Changing a minibinder one residue at a time

The target is an archaeal alpha-galactosidase NEW3 domain-containing protein.

Target sequence: MAIFDLFGKKEVPGEGLYVIYTSLHPFRLYSHKSDFVELEVSLQNVYSAELLTSLVVVVPKGIGFEQSVLSQQREIRVGQMKPGEEKRFKIPIWASQRTDRGAYVLRVYAVSHYHDYGHVLNEAKKEVRLRVE

Starting binder sequence: MSSEESFEKQREFRERVKRLARRIMREYGVRWSEREVVFLVQISIYKEKGGPPIEELLELSDEEIEEFIRRYIEEELRRRRQ

Computed backbone of the complex, before any changes:
């Protein structure tokens, strides 16, 4: 069952310091209703040291983080994450009545920082497909 | 500069550090965690250079980055052998 060598704590998937799991609830978004879905993100620090962490979600034009769909990027300043710590986030993803039907790719980043959020050290990325009907 | 553009530049720098660290660890005969070495070397560079913008880090020569890596490895070997 254990996939990782606990000594050394090597990581291959995601190339880094975090593991990201995502789910959509519901998994389809209907634009004719000016509606939203909830993107659930589970973020875990899989490194051996505390990490100053932010979560950044980027979406294509046509969808957004509020009903007007004007914003395509959202940052959550998570704070210090202890080794092994897992945190969960629920992020609404909106369509408007003018949003074209189709597939949209959401990009989720777990970002580690040196000292303050202005200095990026490392990022892990997860892509999420959202269907707009 | 967008967040994603910044992430891409940081990844470019990190990949340079990783390639150099892999080679230098081989030279020293150590098989340490690449992830840990790269992380700590990046921190040491960032600390010594005073938190520079990524563009400044991208301008570092391979030789400059190699010096940080070698210093890290030699200090860590000294620590572990005591």
């Amino acid at each position: 069952m254990a996939i990782f060598d606990l000594f050394g704590k090597k990581e291959v998937p995601g190339e880094g310091l975090y593991v990201i799991y995502t789910s959509l609830h519901p998994f389809r978004l209907y634009s004719h209703k000016s509606d939203f879905v909830e993107l659930e993100v589970s973020l875990q620090n899989v490194y051996s040291a505390e990490l100053l962490t932010s979560l950044v979600v980027v979406v294509p034009k046509g969808i957004g983080f509020e009903q007007s769909v004007l914003s395509q990027q959202r940052e959550i300043r998570v704070g210090q994450m202890k080794p092994g710590e897992e945190k969960r986030f629920k992020i609404p993803i909106w369509a408007s009545q003018r949003t074209d039907r189709g597939a949209y790719v959401l990009r989720v980043y777990a970002v580690s920082h040196y000292h303050d959020y202005g200095h990026v050290l490392n990022e892990a990325k997860k892509e999420v497909r959202l269907r707009v009907e | 500069m967008s967040s994603e553009e910044s992430f891409e530049k940081q990844r470019e720098f990190r990949e340079r550090v990783k390639r150099l660290a892999r080679r230098i660890m081989r030279e020293y005969g150590v098989r340490w965690s690449e992830r840990e070495v790269v992380f700590l070397v990046q921190i040491s560079i960032y600390k010594e250079k005073g938190g520079p913008p990524i563009e400044e880090l991208l301008e570092l020569s391979d030789e400059e980055i190699e010096e940080f890596i070698r210093r890290y490895i030699e200090e860590e070997l000294r620590r572990r052998r005591q």

Every structure and outcome here is predicted by a model, and none is measured.

The first step changes F to N at binder position 7, and predicted affinity falls sharply. In the binder's first helix, F7 lies against target V56, Y109, V111, V120 and E123. With asparagine, the model cannot place the binder reliably. A small polar amide is probably a poor substitute for an aromatic ring on this largely nonpolar patch. The starting design is kept.

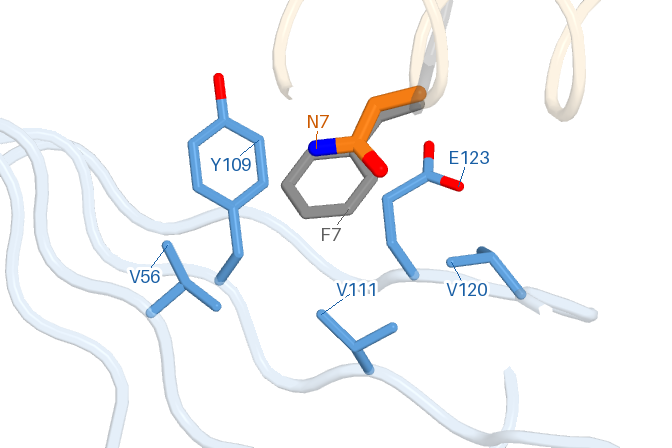
F to N at position 7, laid onto the earlier pose, with the old side chain gray, the new one orange, and target V56, Y109, V111, V120 and E123 blue. In every panel, a dashed line is a polar contact in that particular model; only those that persist from model to model count as bonds in the text.

Changing R to E at position 14 brings a large predicted loss. The arginine forms a salt bridge with target E123, hydrogen bonds to the backbone of L121 and rests against N122. Glutamate makes only a hydrogen bond to N122, and binder K18 and Q42 lose polar contacts too. The likely cause is that an acid can neither pair with E123 nor donate a hydrogen bond to the backbone.

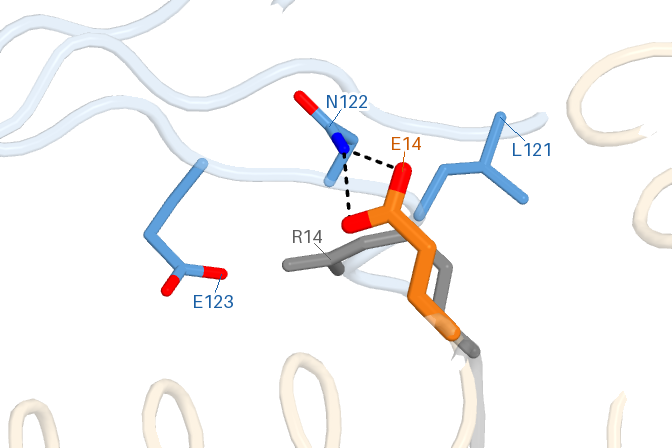
R to E at position 14, with target L121, N122 and E123.

With I to Y at position 43, the design ranks worse. This second-helix isoleucine touches target Y114 and L121, whereas tyrosine reaches only Y114. The larger ring may fit this spot less well than a compact aliphatic side chain.

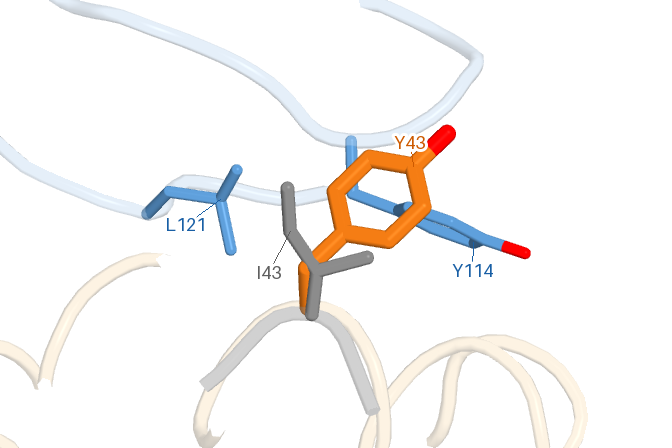
I to Y at position 43, with target Y114 and L121.

Next comes F to Y at position 7, and predicted affinity is much lower. The binder shifts, and the ring keeps only target V111 and V120 from its former patch. New contacts form elsewhere, but binder E4 loses its salt bridge to target R107. Tyrosine adds just a hydroxyl, which suggests that the site has little tolerance for extra polarity or length.

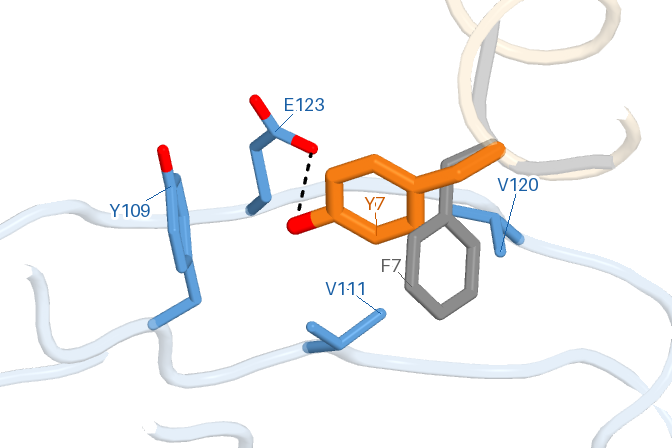
F to Y at position 7, with the old binder laid onto the new pose beside target Y109, V111, V120 and E123.

E to K at position 36 comes out behind in the prediction. The glutamate, in the second helix, leans on target Y47, which lysine hardly reaches. Binder K18 also loses its salt bridge to target E15, and binder R35 parts from target L17. Reversing the charge may unsettle this region, though no single lost contact can be blamed.

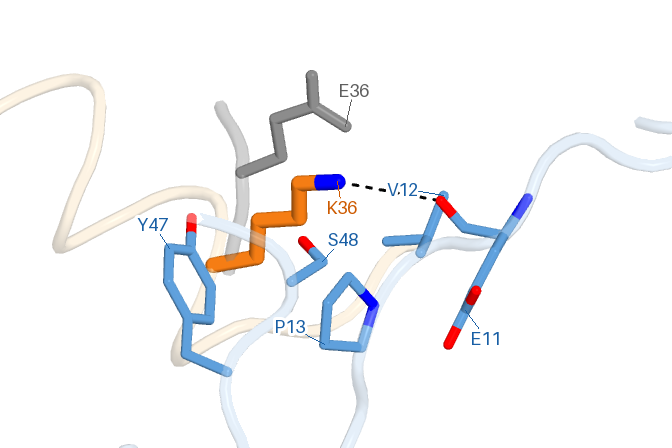
E to K at position 36, with target E11, Y47 and S48.

K to R at position 18 leaves predicted affinity about the same. The first-helix lysine pairs with target E15, while arginine only grazes it, so this salt bridge appears to contribute little. The starting design remains the best so far.

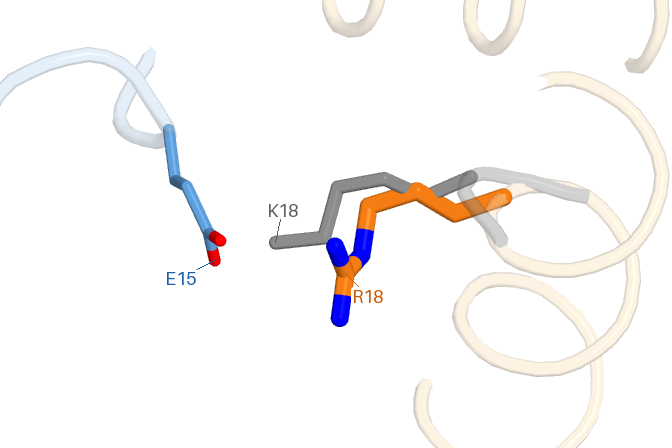
K to R at position 18, with target E15.

Changing L to N at position 40 gives a predicted gain. Both side chains sit on the second helix at the fringe of target Y47, and the only other difference is that binder F39 loses contact with target L121. The contacts do not explain the gain. N40 is carried forward in the best design so far.

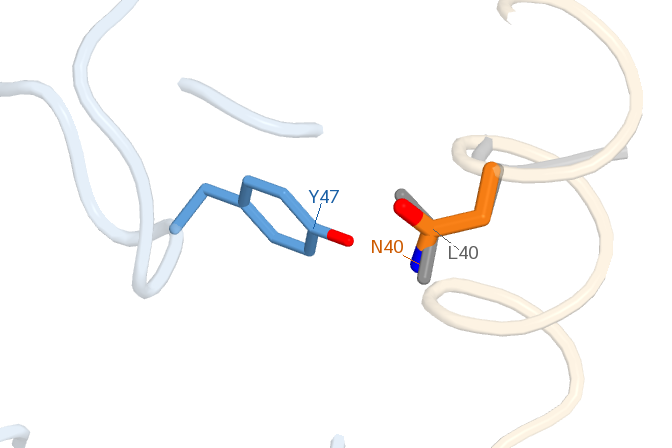
L to N at position 40, with target Y47.

After R to E at position 26, the design ranks about level. Neither residue has a lasting target contact from this part of the first helix, which is probably why even a charge reversal is tolerated. The binder keeps R26.

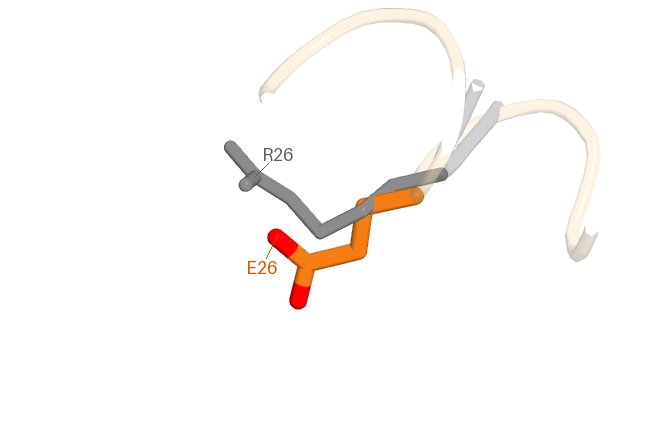
R to E at position 26, with no target residue near enough to draw.

S to L at position 3 makes little difference to predicted affinity. Near the start of the first helix, serine hydrogen bonds to target Q73. Leucine instead lies against Q73 and V56, while binder F7 loses its own contact with V56. The exchange may simply balance out, and it is not kept.

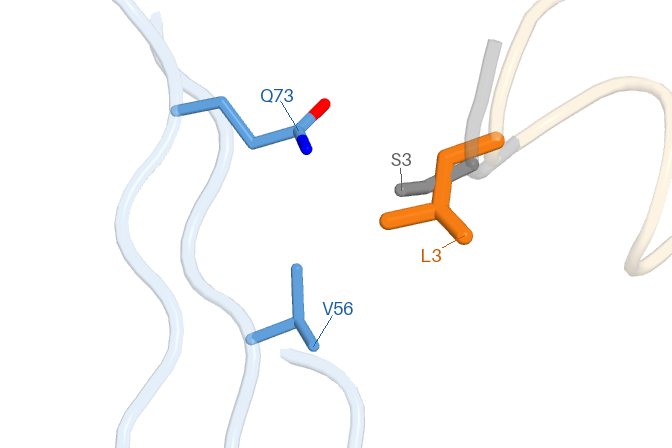
S to L at position 3, with target V56 and Q73.

With S to R at position 33, predicted affinity holds steady. Neither side chain engages the target consistently from this loop. Nearby, binder R35 gains a hydrogen bond to the backbone of target V46 and loses contact with target L17, apparently an even trade. The serine stays.

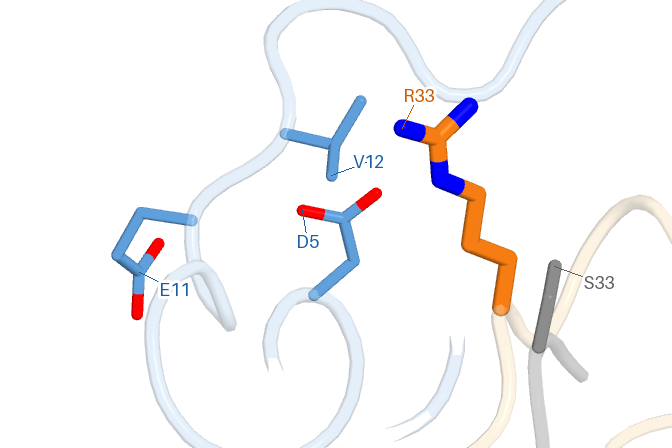
S to R at position 33, with target D5, E11 and V12.

E to T at position 36 ranks about the same and is set aside. Threonine only brushes target E11 and Y47, while binder R35 gains contact with target G16. Both threonine and lysine give up the glutamate's packing against Y47, so the earlier predicted loss may owe more to lysine's positive charge than to that missing contact.

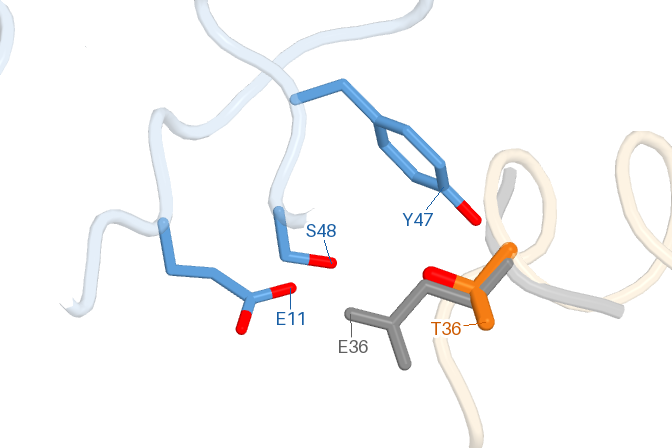
E to T at position 36, with target E11, Y47 and S48.

When I changes to D at position 43, predicted affinity falls steeply. In the best design so far, the isoleucine rests on target Y114, but aspartate scarcely meets either Y114 or L121. Binder R14 also loses its hydrogen bond to the L121 backbone, and binder R35 leaves target Y47. A short, charged side chain probably pays to shed water here and gets little packing in return.

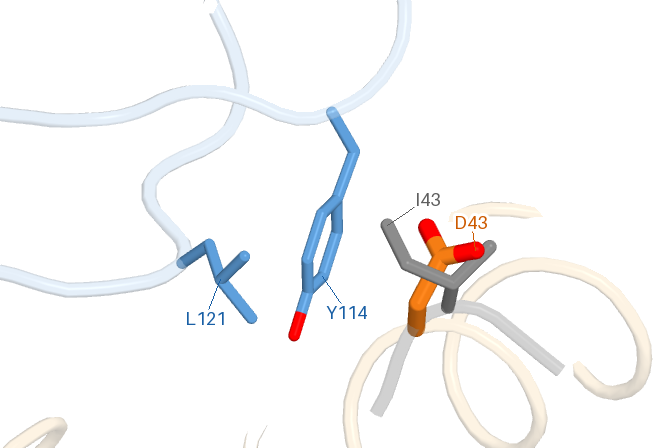
I to D at position 43, with target Y114 and L121.

F to Y at position 7 returns, now alongside binder N40, and again ranks far worse. This time the ring keeps target Y109, V111, V120 and E123 and loses only V56, while the backbone of binder G51 loses a hydrogen bond to target H119. A large predicted loss despite such similar contacts strengthens the inference that the hydroxyl itself is poorly accommodated.

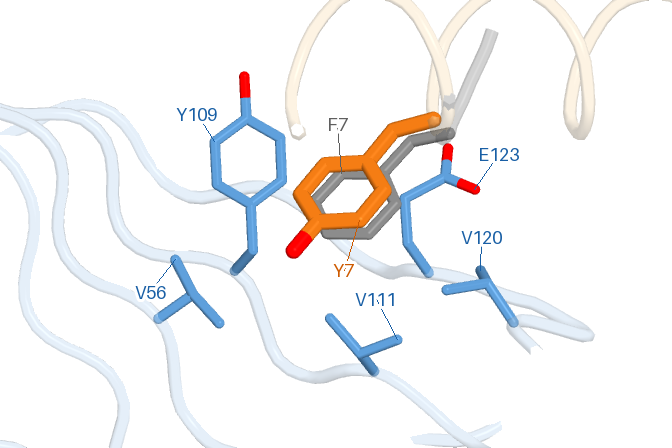
F to Y at position 7, with target V56, Y109, V111, V120 and E123.

K to R at position 47 leaves the ranking essentially unchanged. The second-helix lysine lies against target Y114 and arginine mostly lets go of it, so the contact seems dispensable. The lysine is retained.

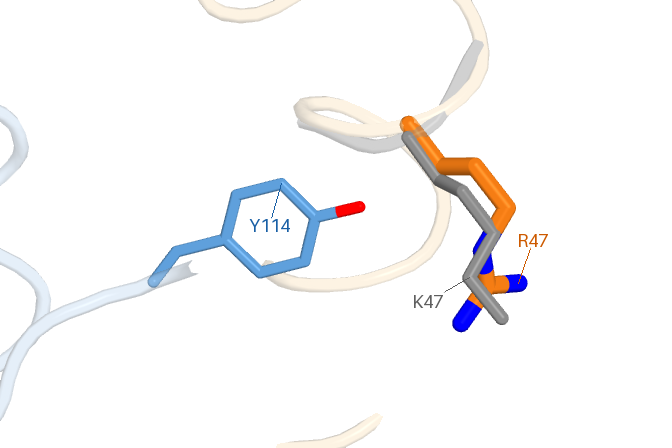
K to R at position 47, with target Y114.

The next step changes G to E at position 51, and predicted affinity rises. This loop glycine offers only a backbone hydrogen bond to target H119. Glutamate keeps that bond, settles against target Y114, H115 and H119, and hydrogen bonds to H115. Binder F39 and Q42 now reach target L121, and binder Y46 reaches H119. The added contacts appear to outweigh both the nearby negative charge of target D116 and the loss of a hydrogen bond from binder Q10 to the backbone of target V120. E51 joins N40 in the best design so far.

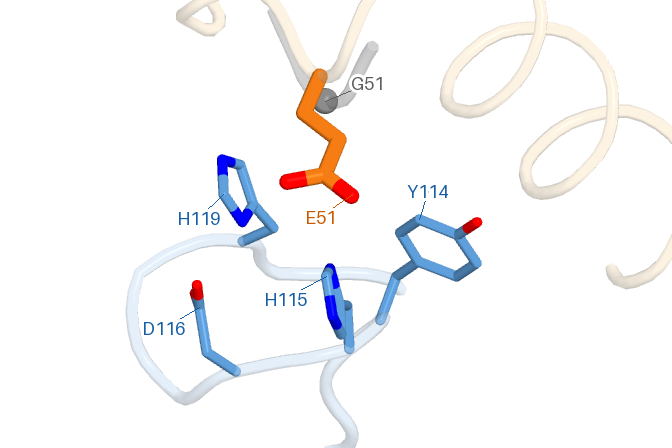
G to E at position 51, with target Y114, H115, D116 and H119.

S to L at position 6 comes out ahead in the prediction. The serine has no stable target contact, whereas leucine extends from the first helix to target V120, and binder Q10 regains its hydrogen bond to that residue's backbone. Leucine plausibly widens the nonpolar contact around binder F7. L6 is carried forward.

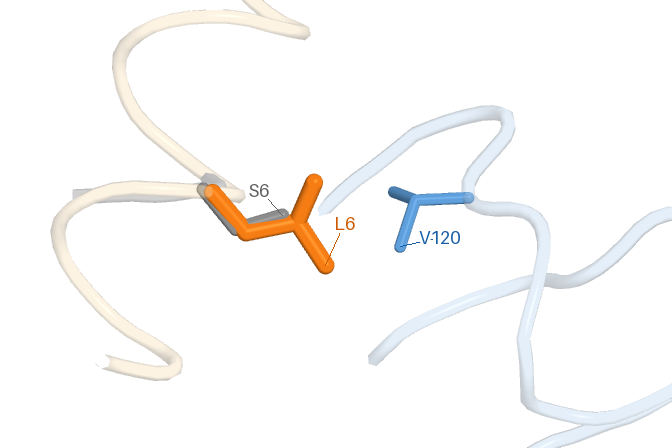
S to L at position 6, with target V120.

For F to P at position 39, predicted affinity is lower. The phenylalanine nestles among target L17, Y47, L51 and L121, while proline merely skims Y47. The backbone of binder R35 gains a hydrogen bond to Y47, but that seems too little to replace the ring. Proline, which lacks a backbone NH, may also strain the second helix.

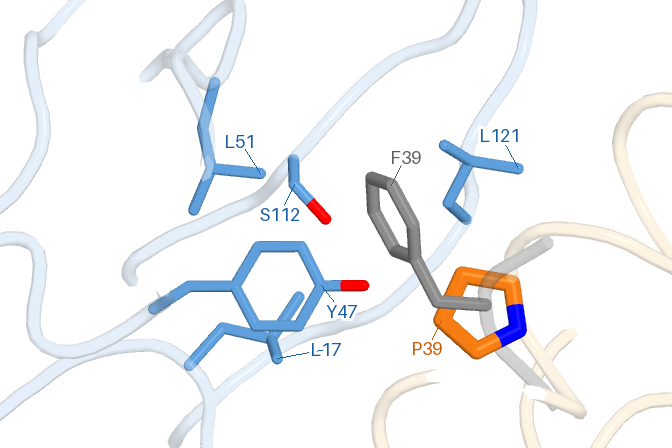
F to P at position 39, with target L17, Y47, L51, S112 and L121.

I to V at position 43 ranks level with the best design so far and is not adopted. Valine preserves the contacts with target Y114 and L121, while binder E4 adds packing against target R107 and binder E36 hydrogen bonds to target S48. Set beside tyrosine and aspartate, this suggests that the position needs a modestly sized hydrophobic side chain.

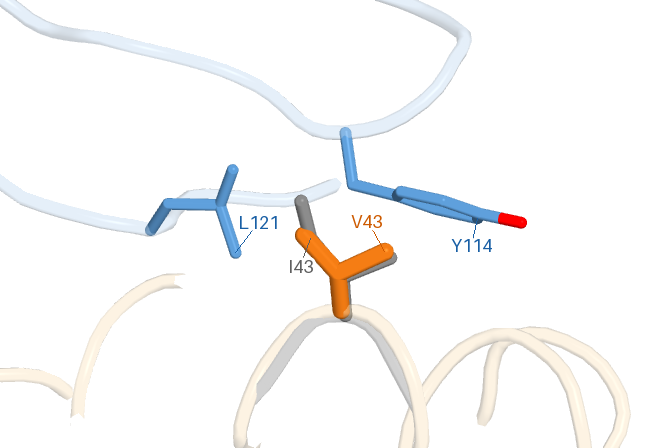
I to V at position 43, with target Y114 and L121.

The best design overall combines L to N at position 40, G to E at position 51 and S to L at position 6. Its predicted affinity is far higher than that of the starting design, and its interface is modelled with confidence.

Final binder sequence: MSSEELFEKQREFRERVKRLARRIMREYGVRWSEREVVFNVQISIYKEKGEPPIEELLELSDEEIEEFIRRYIEEELRRRRQ

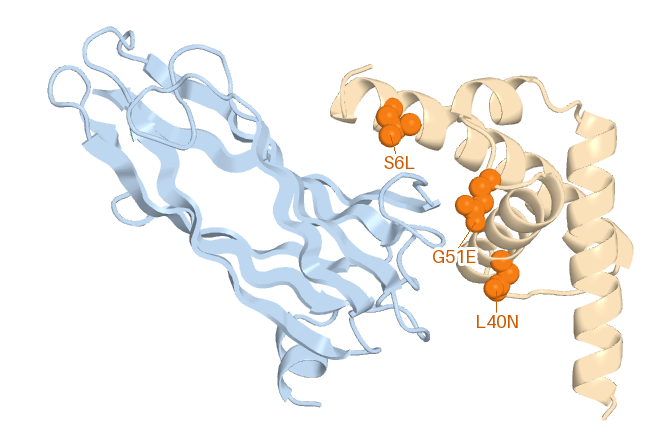
The final complex, with the target pale blue, the binder pale orange and the side chains that differ from the start as orange spheres.

Against this target, the predictions favor close nonpolar packing bordered by specific polar contacts. On the binder's first helix, they favor phenylalanine at position 7 over target V56, Y109, V111 and V120, with leucine at position 6 adding to the cover on V120. Position 14 suits arginine, which can bond to both target E123 and the backbone of L121. Binder E4, Q10 and R11 supply further polar contacts, although no step tests them directly.

On the second helix, the predictions favor phenylalanine at position 39 against target L17, Y47, L51 and L121, and isoleucine or valine at position 43 against target Y114 and L121. Asparagine is preferred to leucine at position 40, for no evident reason. In the following loop, glutamate at position 51 extends the interface across target Y114, H115 and H119.

The changes to avoid, by these predictions, are asparagine or even tyrosine at binder position 7, a charge reversal at 14 or 36, proline at 39, and an acid or a bulky ring at 43. Positions 3, 18, 26, 33 and 47 accept the replacements tried with little predicted effect.